Engineer: The surface our binder covers is a stretch of loops and helices on a probable histidinol-phosphatase from Clostridium acetobutylicum, with tyrosines set among charged side chains.

The target sequence: MVFDTHLHTLFSTDSKMNIEEAIDAGEKKNLGIIITEHIDLNYPVKGEFVFDIDKYFKEYNKYRSNKVLLGVEIGMGEEIKEQNKSINDKYEFDYVLGSIHLLNGLDLYEKTIYKSSPKKEVFEMYFKTMLACLRCHEYIDSLAHIDYISRYAAYHDGEIYYNEYSDYIDEVLKFIVDREIVIEINTRRLNKKEVCENLMPIYKRYSELGGRFVTIGSDSHYKDSIGLNFKNALKMAENCNLKPVFFEKRLMKYA

The starting binder, a 63-residue helical minibinder: MKTAYELRDELDDVLYDFRKEFLEDNEDGVALYDIISDGMKKNKDAKFYKESIEELREFMKQN

In silico complex, binder last:
Amino acid sequence: MVFDTHLHTLFSTDSKMNIEEAIDAGEKKNLGIIITEHIDLNYPVKGEFVFDIDKYFKEYNKYRSNKVLLGVEIGMGEEIKEQNKSINDKYEFDYVLGSIHLLNGLDLYEKTIYKSSPKKEVFEMYFKTMLACLRCHEYIDSLAHIDYISRYAAYHDGEIYYNEYSDYIDEVLKFIVDREIVIEINTRRLNKKEVCENLMPIYKRYSELGGRFVTIGSDSHYKDSIGLNFKNALKMAENCNLKPVFFEKRLMKYA
Amino acid sequence: MKTAYELRDELDDVLYDFRKEFLEDNEDGVALYDIISDGMKKNKDAKFYKESIEELREFMKQN
Repeated sequence: MVFDTHLHTLFSTDSKMNIEEAIDAGEKKNLGIIITEHIDLNYPVKGEFVFDIDKYFKEYNKYRSNKVLLGVEIGMGEEIKEQNKSINDKYEFDYVLGSIHLLNGLDLYEKTIYKSSPKKEVFEMYFKTMLACLRCHEYIDSLAHIDYISRYAAYHDGEIYYNEYSDYIDEVLKFIVDREIVIEINTRRLNKKEVCENLMPIYKRYSELGGRFVTIGSDSHYKDSIGLNFKNALKMAENCNLKPVFFEKRLMKYA
Repeated sequence: MKTAYELRDELDDVLYDFRKEFLEDNEDGVALYDIISDGMKKNKDAKFYKESIEELREFMKQN
């Protein structure tokens, strides 16, 4: 069974979807789901993108099954590495997804990042930050949306072209392969053919370096987006010889 | 009726196309992009997203 391994419900600051809507949407599309609420401990606005993990398990454990799993999306940061490690060790998540949401303390959504520096410098720093965070978050099961910066980059052309950043991207990909960290195919932008084409070389390179597995996640914040663009993601995985997987009790399972 | 989050996704798609067309050489396009981008920091509702989409699309039609 294919899983949507990346979605947000009421414990995430930016979602109003309740878990019952998420479960129903997954069932209608014949998908398992993993709930991955935001924890970004270094987010600059106090109280945003954090949640009560004890309450999360207390309220959601009754839904936990072989088709409904409980995970977390941890915003990685070197300055919060000990706090993030403590969360990973203390709680019995099924799945721990590690992401880069900040660059030099700023939300990647912030246009000031892009106004003050050219694309090349910002994107190189993005991949350098990602590698530095991965080195102190080796316990994560999967690296989230490698292309996150392209959602918001305020440049004429905000896309990642593998050949322009290959040295930086390869360092990230080699590290996650060596540490058996899976990479996510995030489906949010895969309605655009150009995006699929731009991302393909990255996933092919992951396979060439010895990567064998991917997770697939919609990053859904509402029920209709669960499973969105999964056809394109599965086609990308097949074309790159990468097998879709999910995690249950921190153990990798085939789709 | 589209939710605020559905409209936010649509706005992100429109902004993607807008950046490709107007962000380099069009002063009025850059100014509009900045106004909407700044507004998105403060406004998280369907009305703002819908009005922003309409304004961007109208600009694209006229330019």

Analyst: Every structure and binding outcome here is a computed prediction, not a measurement. The residues being changed are always the binder's, and the partners they touch are the target's.

Engineer: The first candidate changes aspartate 12 to glycine, removing a salt bridge from helix 1 to Arg188. If it were made, would it lose grip?

Analyst: Yes, its predicted grip loosens, and it has no reliable placement. Losing the bridge may be responsible, as may glycine's tendency to weaken helices. The start remains the working design.

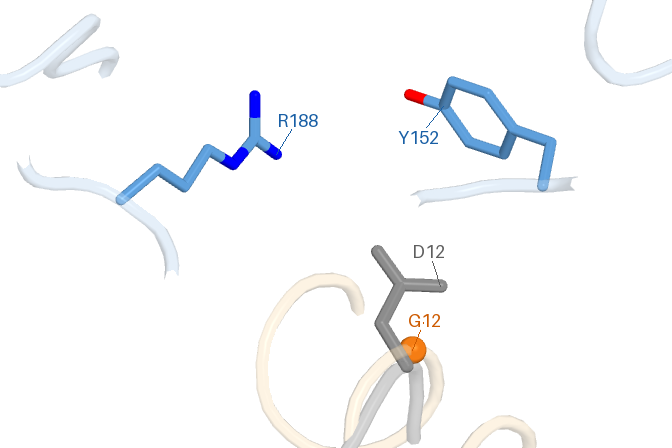
Aspartate 12 to glycine near target Tyr152 and Arg188, with the old side chain gray, the new orange and target residues blue. Here and below, any dashes link polar atoms that lie close in one sampled model; the description keeps to bonds found in a majority of the models.

Engineer: Is serine 37 to valine, where helix 2 grazes Lys111, likely to harm binding?

Analyst: No, it is predicted to be neutral and is not kept. Valine rests against Lys111, apparently adding little.

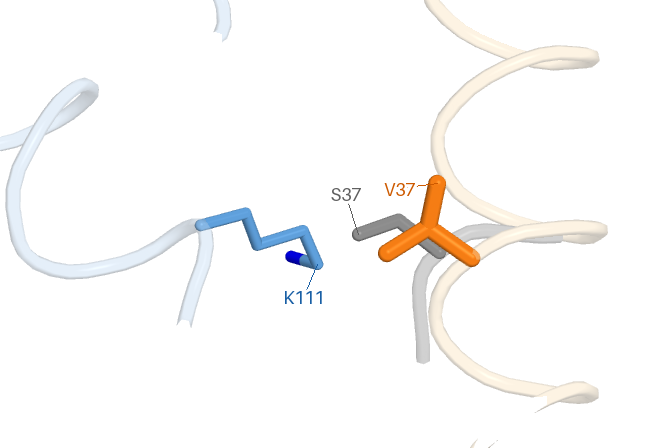
Serine 37 to valine beside target Lys111.

Engineer: Take aspartate 12 to asparagine, aspartate 13 to serine, lysine 20 to arginine and aspartate 34 to threonine. Asp12 pairs with Arg188, Asp13 brushes Asn191 and Lys192, Lys20 holds His156 and Glu194, and Asp34 pairs with Lys111. Might this bind more poorly?

Analyst: Yes, far poorer binding is expected, with no dependable pose. Disturbing several salt bridges together may be why.

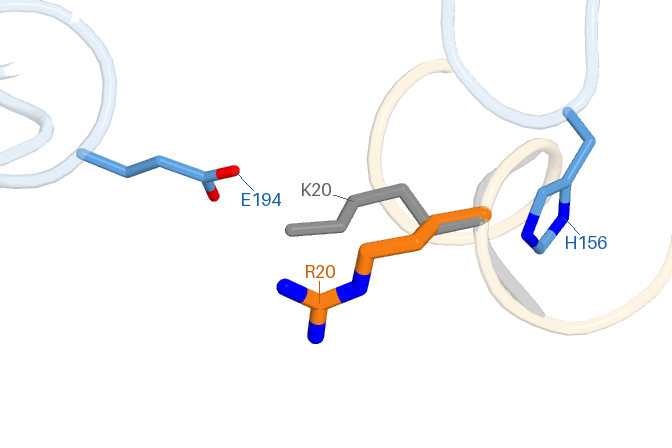
Lysine 20 to arginine, overlaid on the earlier pose near target His156 and Glu194.

Engineer: Now aspartate 12 to phenylalanine and arginine 19 to histidine. Asp12 bridges to Arg188, while Arg19 lies against Ala153 and Ala154. Does this retain, exceed or fall short of the working design's binding?

Analyst: It roughly retains it in the prediction, but in a different pose. Phe12 lies on Arg212, Phe213 and Met252, and His19 on Lys253 and Tyr254. That says little about the original site, and neither change is kept.

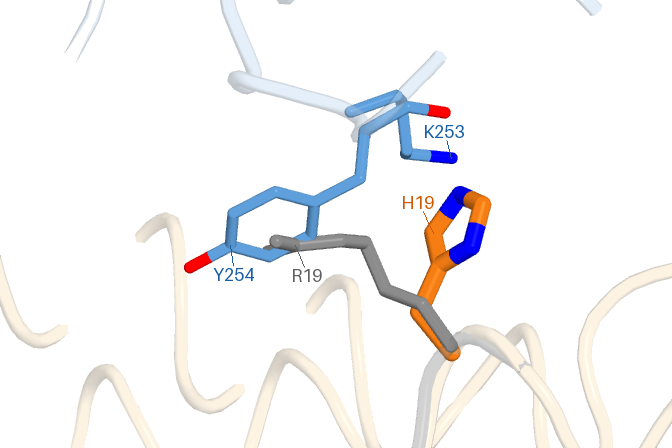
Arginine 19 to histidine near target Lys253 and Tyr254, with the old binder overlaid on the new pose.

Engineer: Leu15, in helix 1, has no steady partner. Does leucine 15 to glutamate leave binding unchanged?

Analyst: No, predicted binding goes up, making this the working design. Glu15 has no steady partner either, but binder Asp12 gains contacts with Tyr109 and Tyr152, while binder Asp38 loses its bridge to Lys111. The benefit seems indirect, and the contacts don't fully explain it.

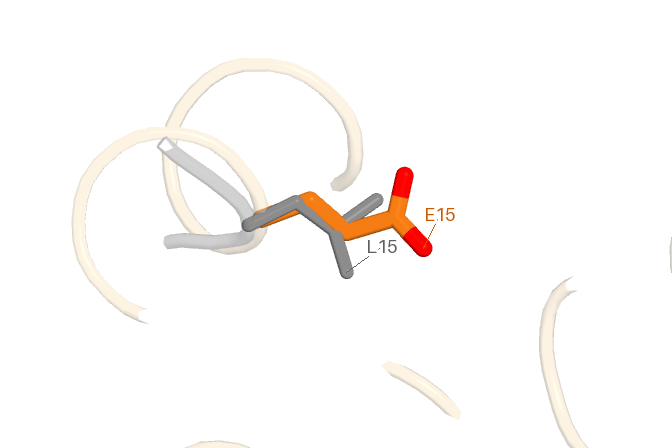
Leucine 15 to glutamate, with no target residue close enough to draw.

Engineer: Consider arginine 8 to methionine, aspartate 13 to tryptophan, aspartate 34 to glutamate and serine 37 to glutamine. The old residues touch Tyr109, Lys192, Lys115 and Lys111, respectively. Would this candidate lose grip?

Analyst: Yes, its modelled grip loosens greatly, leaving its position uncertain. Tryptophan cannot replace the salt bridge to Lys192, which may contribute.

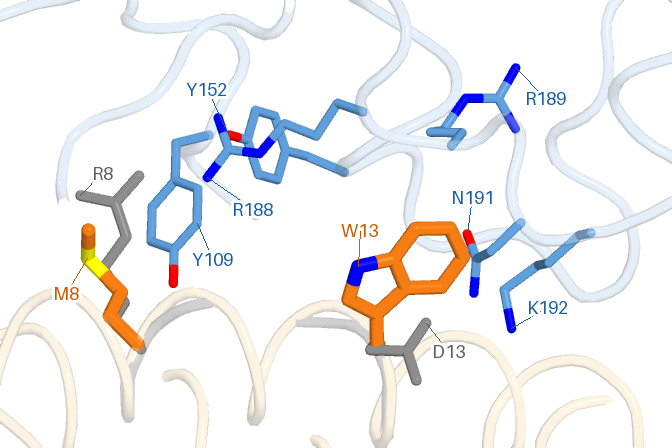
Arginine 8 to methionine and aspartate 13 to tryptophan, overlaid on the earlier pose near target Tyr109 and Lys192.

Engineer: What about aspartate 9 to asparagine with aspartate 12 to glycine? Asp9 bonds to Arg188 and Tyr222, and Asp12 touches Tyr109 and Tyr152. Is the pair likely to be harmful?

Analyst: No, it is predicted to be highly beneficial and becomes the working design. The pose shifts: Asn9 hydrogen-bonds to Asp14, Gly12 skims Tyr109, Arg151 and Tyr152, and binder Tyr5 leaves Arg188, His221 and Tyr222 for Thr13, Glu48 and Phe49. A neutral amide probably suits acidic Asp14, and glycine may make room. Yet glycine alone hurts the starting design, so its effect seems to depend on context, and neither change earns sole credit.

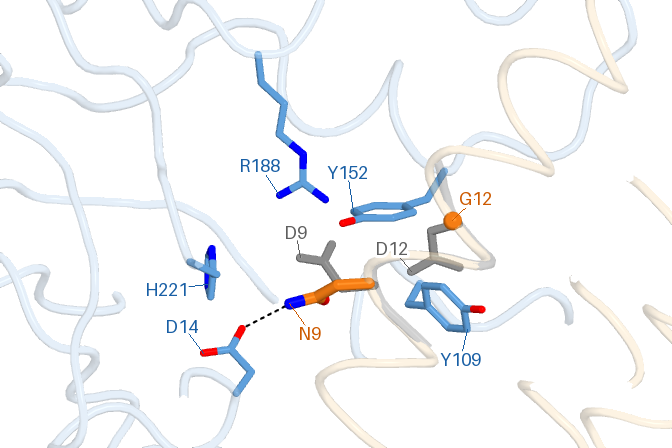
Aspartate 9 to asparagine and aspartate 12 to glycine near target Asp14, Tyr109 and Arg188, with the old binder overlaid on the new pose.

Engineer: Next come arginine 8 to lysine and glutamate 15 to asparagine. Arg8 now engages Tyr43, Asp107 and Tyr109, and Glu15 pairs with Lys111. Might binding be poorer?

Analyst: Yes, much poorer binding is expected, and no clear pose emerges. Lysine keeps the charge but may miss arginine's broader hydrogen bonding, and asparagine cannot form a salt bridge.

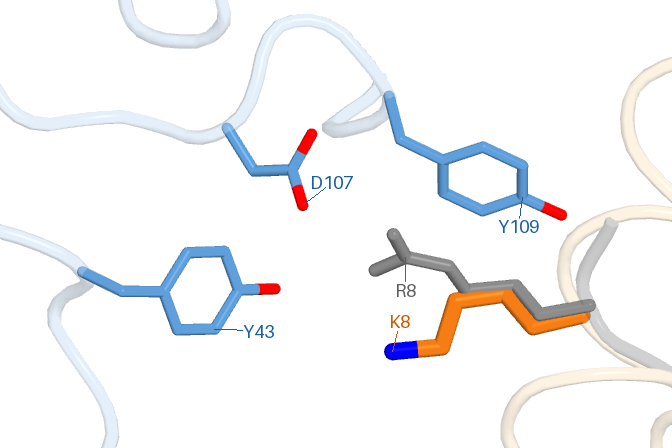
Arginine 8 to lysine, overlaid on the earlier pose near target Tyr43, Asp107 and Tyr109.

Engineer: Take methionine 1 to glutamine, glutamate 6 to lysine, asparagine 9 to lysine and leucine 23 to serine. Met1 and Glu6 touch Lys16, Asn9 bonds to Asp14, and Leu23, in a loop, leans on His156. Does this match, exceed or fall short of the working design?

Analyst: Predicted binding falls far short, without a trustworthy placement. Added positive charge near target Lys16 is one possible cause.

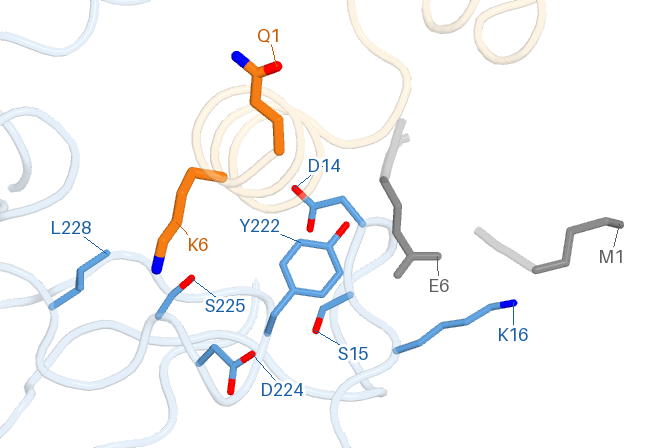
Glutamate 6 to lysine and methionine 1 to glutamine, overlaid on the earlier pose near target Asp14 and Lys16.

Engineer: Now methionine 1 to glutamate, lysine 2 to leucine, leucine 11 to phenylalanine and arginine 19 to histidine. Met1's backbone bonds to Lys16, Lys2 lacks a steady partner, Leu11 grazes Tyr109, and Arg19 bonds to the backbone of Arg151 and Ala153. Is binding unchanged?

Analyst: No, computed binding drops sharply and the pose is unresolved. Histidine may be too short to reach that backbone, though its effect isn't isolated.

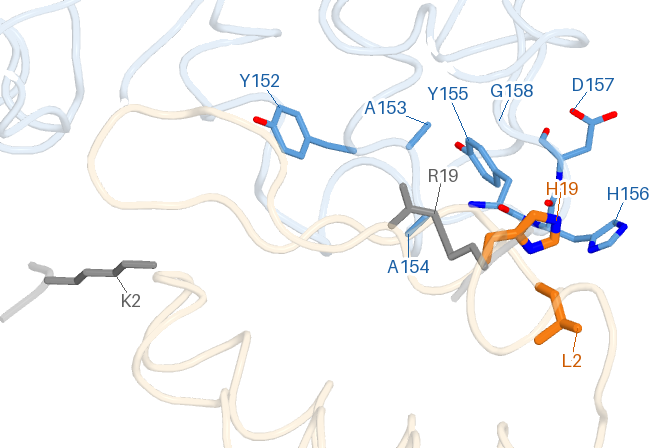
Arginine 19 to histidine and lysine 2 to leucine, overlaid on the earlier pose with target Tyr152, Ala153 and Ala154.

Engineer: Consider arginine 8 to leucine, asparagine 9 to aspartate, tyrosine 16 to glutamate and glutamate 24 to glutamine. Arg8 bridges to Asp107, Asn9 bonds to Asp14, Tyr16 to Glu159 and Arg189, and Glu24 to His156. Would it lose grip?

Analyst: Yes, its predicted grip loosens severely, with no convincing fit. Losing the Asp107 bridge and putting an acid beside target Asp14 could both matter.

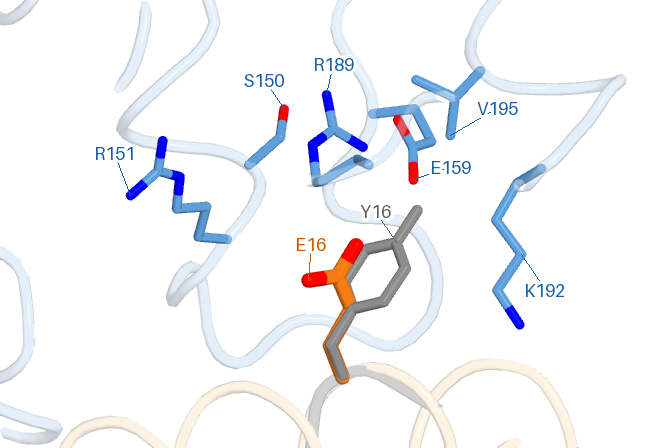
Tyrosine 16 to glutamate, overlaid on the earlier pose near target Glu159, Arg189 and Lys192.

Engineer: Is tyrosine 16 to aspartate alone likely to be harmful? This helix 1 tyrosine lies against Glu159, Arg189 and Lys192.

Analyst: Yes, it is predicted to be harmful. Asp16 forms salt bridges with Arg189 and Lys192 but sits near negative Glu159. Binder Arg19 gains the Ser150 backbone while losing Tyr152, Ala153 and Ala154. Repulsion and lost packing may outweigh the gains.

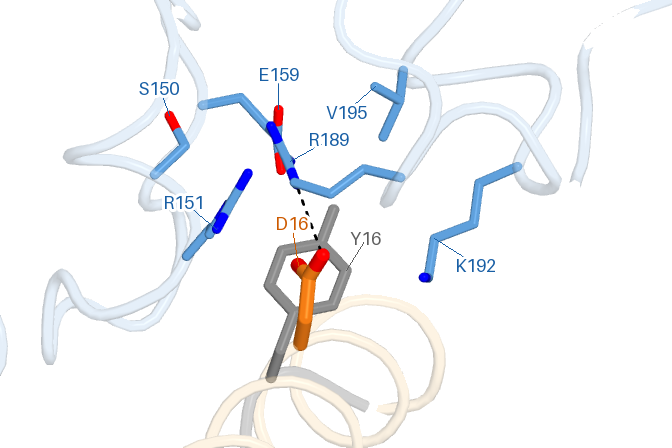
Tyrosine 16 to aspartate among target Glu159, Arg189 and Lys192.

Engineer: Another candidate combines tyrosine 16 to aspartate, lysine 20 to glutamine, serine 37 to threonine and lysine 41 to leucine. Tyr16 has those same partners, and Lys20 pairs with Glu159 and Glu194. In helix 2, Ser37 touches Lys111 and Lys41 sits near Lys115. Might it bind more poorly?

Analyst: No, it is expected to bind better, and it becomes the working design. Asp16 again bridges to Arg189 and Lys192, and Gln20 hydrogen-bonds to Glu159. Thr37 touches Lys111 and Ala154 and bonds to Lys115, while Leu41 nestles against Lys111, Thr112 and Lys115. Leucine plausibly replaces repulsion with packing along the lysines' carbon chains. Together, the three added changes outweigh the cost of Asp16, but their shares are unknown.

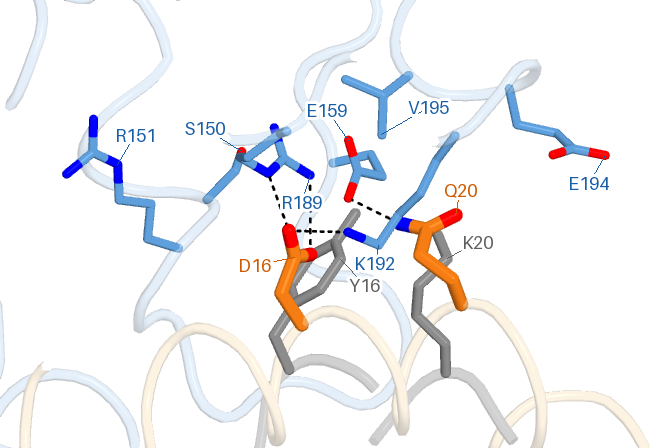
Tyrosine 16 to aspartate and lysine 20 to glutamine near target Glu159, Arg189, Lys192 and Glu194.

Engineer: Next are glutamate 6 to glutamine, aspartate 38 to glutamate, leucine 41 to phenylalanine and lysine 44 to phenylalanine. Glu6 pairs with Lys16, Asp38 with Lys115 and Lys44 with Glu110, and Leu41 has the packing just described. Is binding retained, exceeded or reduced?

Analyst: It falls far short in the prediction, with no settled pose. Lost salt bridges and crowding by phenylalanine are plausible reasons.

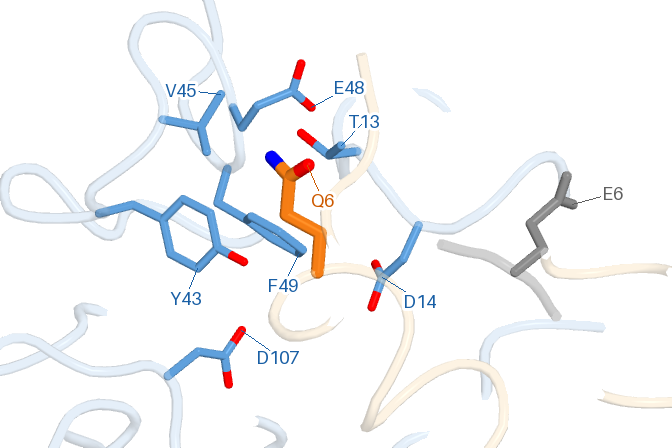
Glutamate 6 to glutamine, overlaid on the earlier pose near target Thr13, Asp14 and Phe49.

Engineer: Take glutamate 6 to alanine, leucine 11 to lysine, aspartate 13 to threonine and leucine 41 to methionine. Glu6 pairs with Lys16 and Asp13 with Arg188, Leu11 brushes Tyr109, and Leu41 meets Lys111, Thr112 and Lys115. Does this leave binding unchanged?

Analyst: No, modelled binding goes down steeply, and placement is unreliable. Removing acids that face basic residues probably contributes.

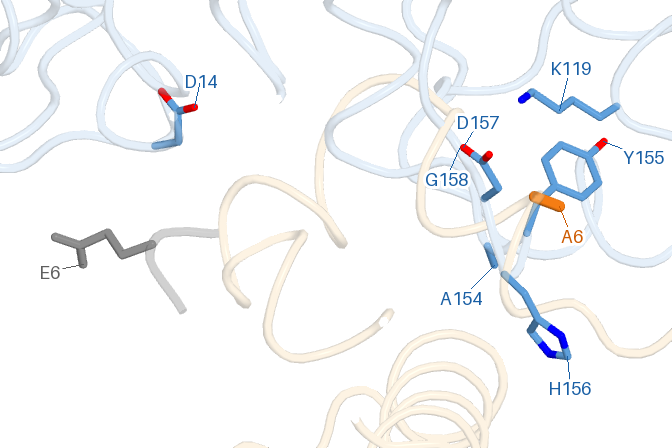
Glutamate 6 to alanine, overlaid on the earlier pose with target Asp14, Ala154 and His156.

Engineer: Now aspartate 13 to lysine, arginine 19 to tyrosine, glutamate 24 to lysine and tyrosine 49 to leucine. Asp13 bridges to Arg188, Arg19 bonds to the backbone of Ser150 and Arg151, Glu24 sits near Asp157, and Tyr49, in helix 3, rests on Tyr109. Would it lose grip?

Analyst: Yes, a far looser grip is predicted, without a clear pose. Lys13 could repel Arg188, and tyrosine may not reproduce Arg19's bonds.

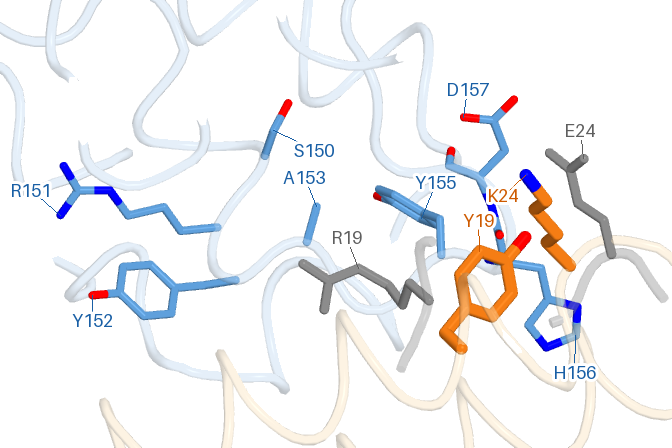
Arginine 19 to tyrosine and glutamate 24 to lysine, overlaid on the earlier pose near target Ser150, Arg151 and Asp157.

Engineer: Consider tyrosine 5 to arginine, arginine 19 to tryptophan, leucine 23 to serine and threonine 37 to glutamate. Tyr5 covers Thr13, Asp14, Glu48 and Phe49, Arg19 holds that same backbone, Leu23 touches His156, and Thr37 bonds to Lys115. Is this likely to be harmful?

Analyst: Yes, it is predicted to be very harmful, with no dependable placement. Packing and hydrogen bonds may suffer across the interface.

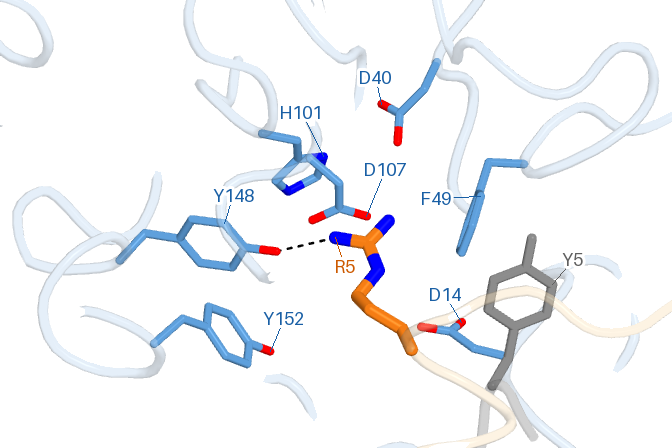
Tyrosine 5 to arginine near target Asp14, Phe49 and Asp107.

Engineer: What about glutamate 6 to glutamine with phenylalanine 59 to glutamate? Glu6 touches Asp14 and pairs with Lys16, while Phe59, in helix 3, has no steady target contact. Might this bind more poorly?

Analyst: Yes, far poorer binding is expected, and the pose is uncertain. Glutamine gives up the salt bridge, and a charge at position 59 might disturb the binder's own fold.

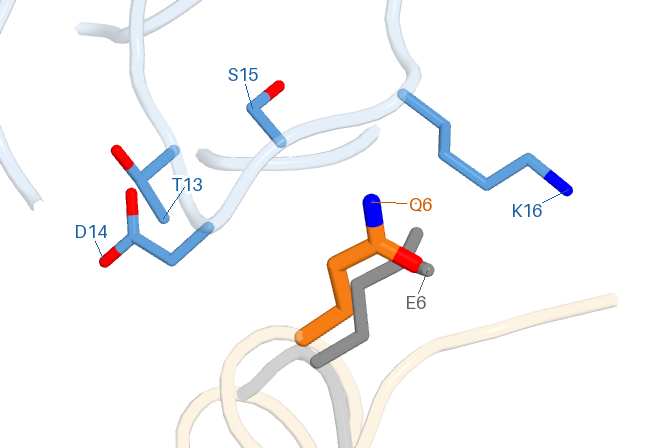
Glutamate 6 to glutamine beside target Asp14 and Lys16.

Engineer: Which design is best overall?

Analyst: The working design carrying Asn9, Gly12, Glu15, Asp16, Gln20, Thr37 and Leu41. It is predicted to bind far better than the start, with a confidently modelled interface.

Its sequence: MKTAYELRNELGDVEDDFRQEFLEDNEDGVALYDIITDGMLKNKDAKFYKESIEELREFMKQN

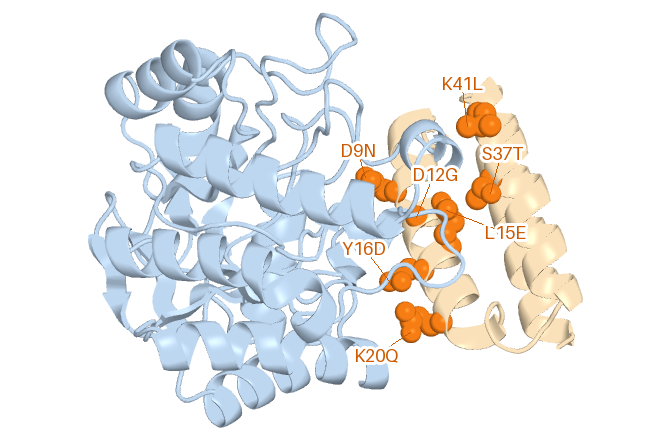
The final complex, with the target pale blue, the binder pale orange and side chains that differ from the start as orange spheres.

Engineer: So what does this target want from a binder?

Analyst: The predictions favor acids facing its basic residues: binder Glu6 with Lys16, Asp13 with Arg188, Glu15 with Lys111, and Asp38 with Lys115. They favor neutral amides at binder positions 9 and 20, facing Asp14 and Glu159, and arginines at 8 and 19, reaching Asp107 and the backbone of Ser150 and Arg151. Packing comes from the binder's aromatic Tyr5 against Phe49, and its Thr37 and Leu41 beside Lys111 and Lys115.

Binder Gly12 and Asp16 are favored only alongside their companion changes. The predictions argue against introducing either alone, removing or reversing the paired charges, or replacing those arginines in this pose. Most of that evidence comes from grouped changes, so the overall pattern is firmer than the case for any single residue.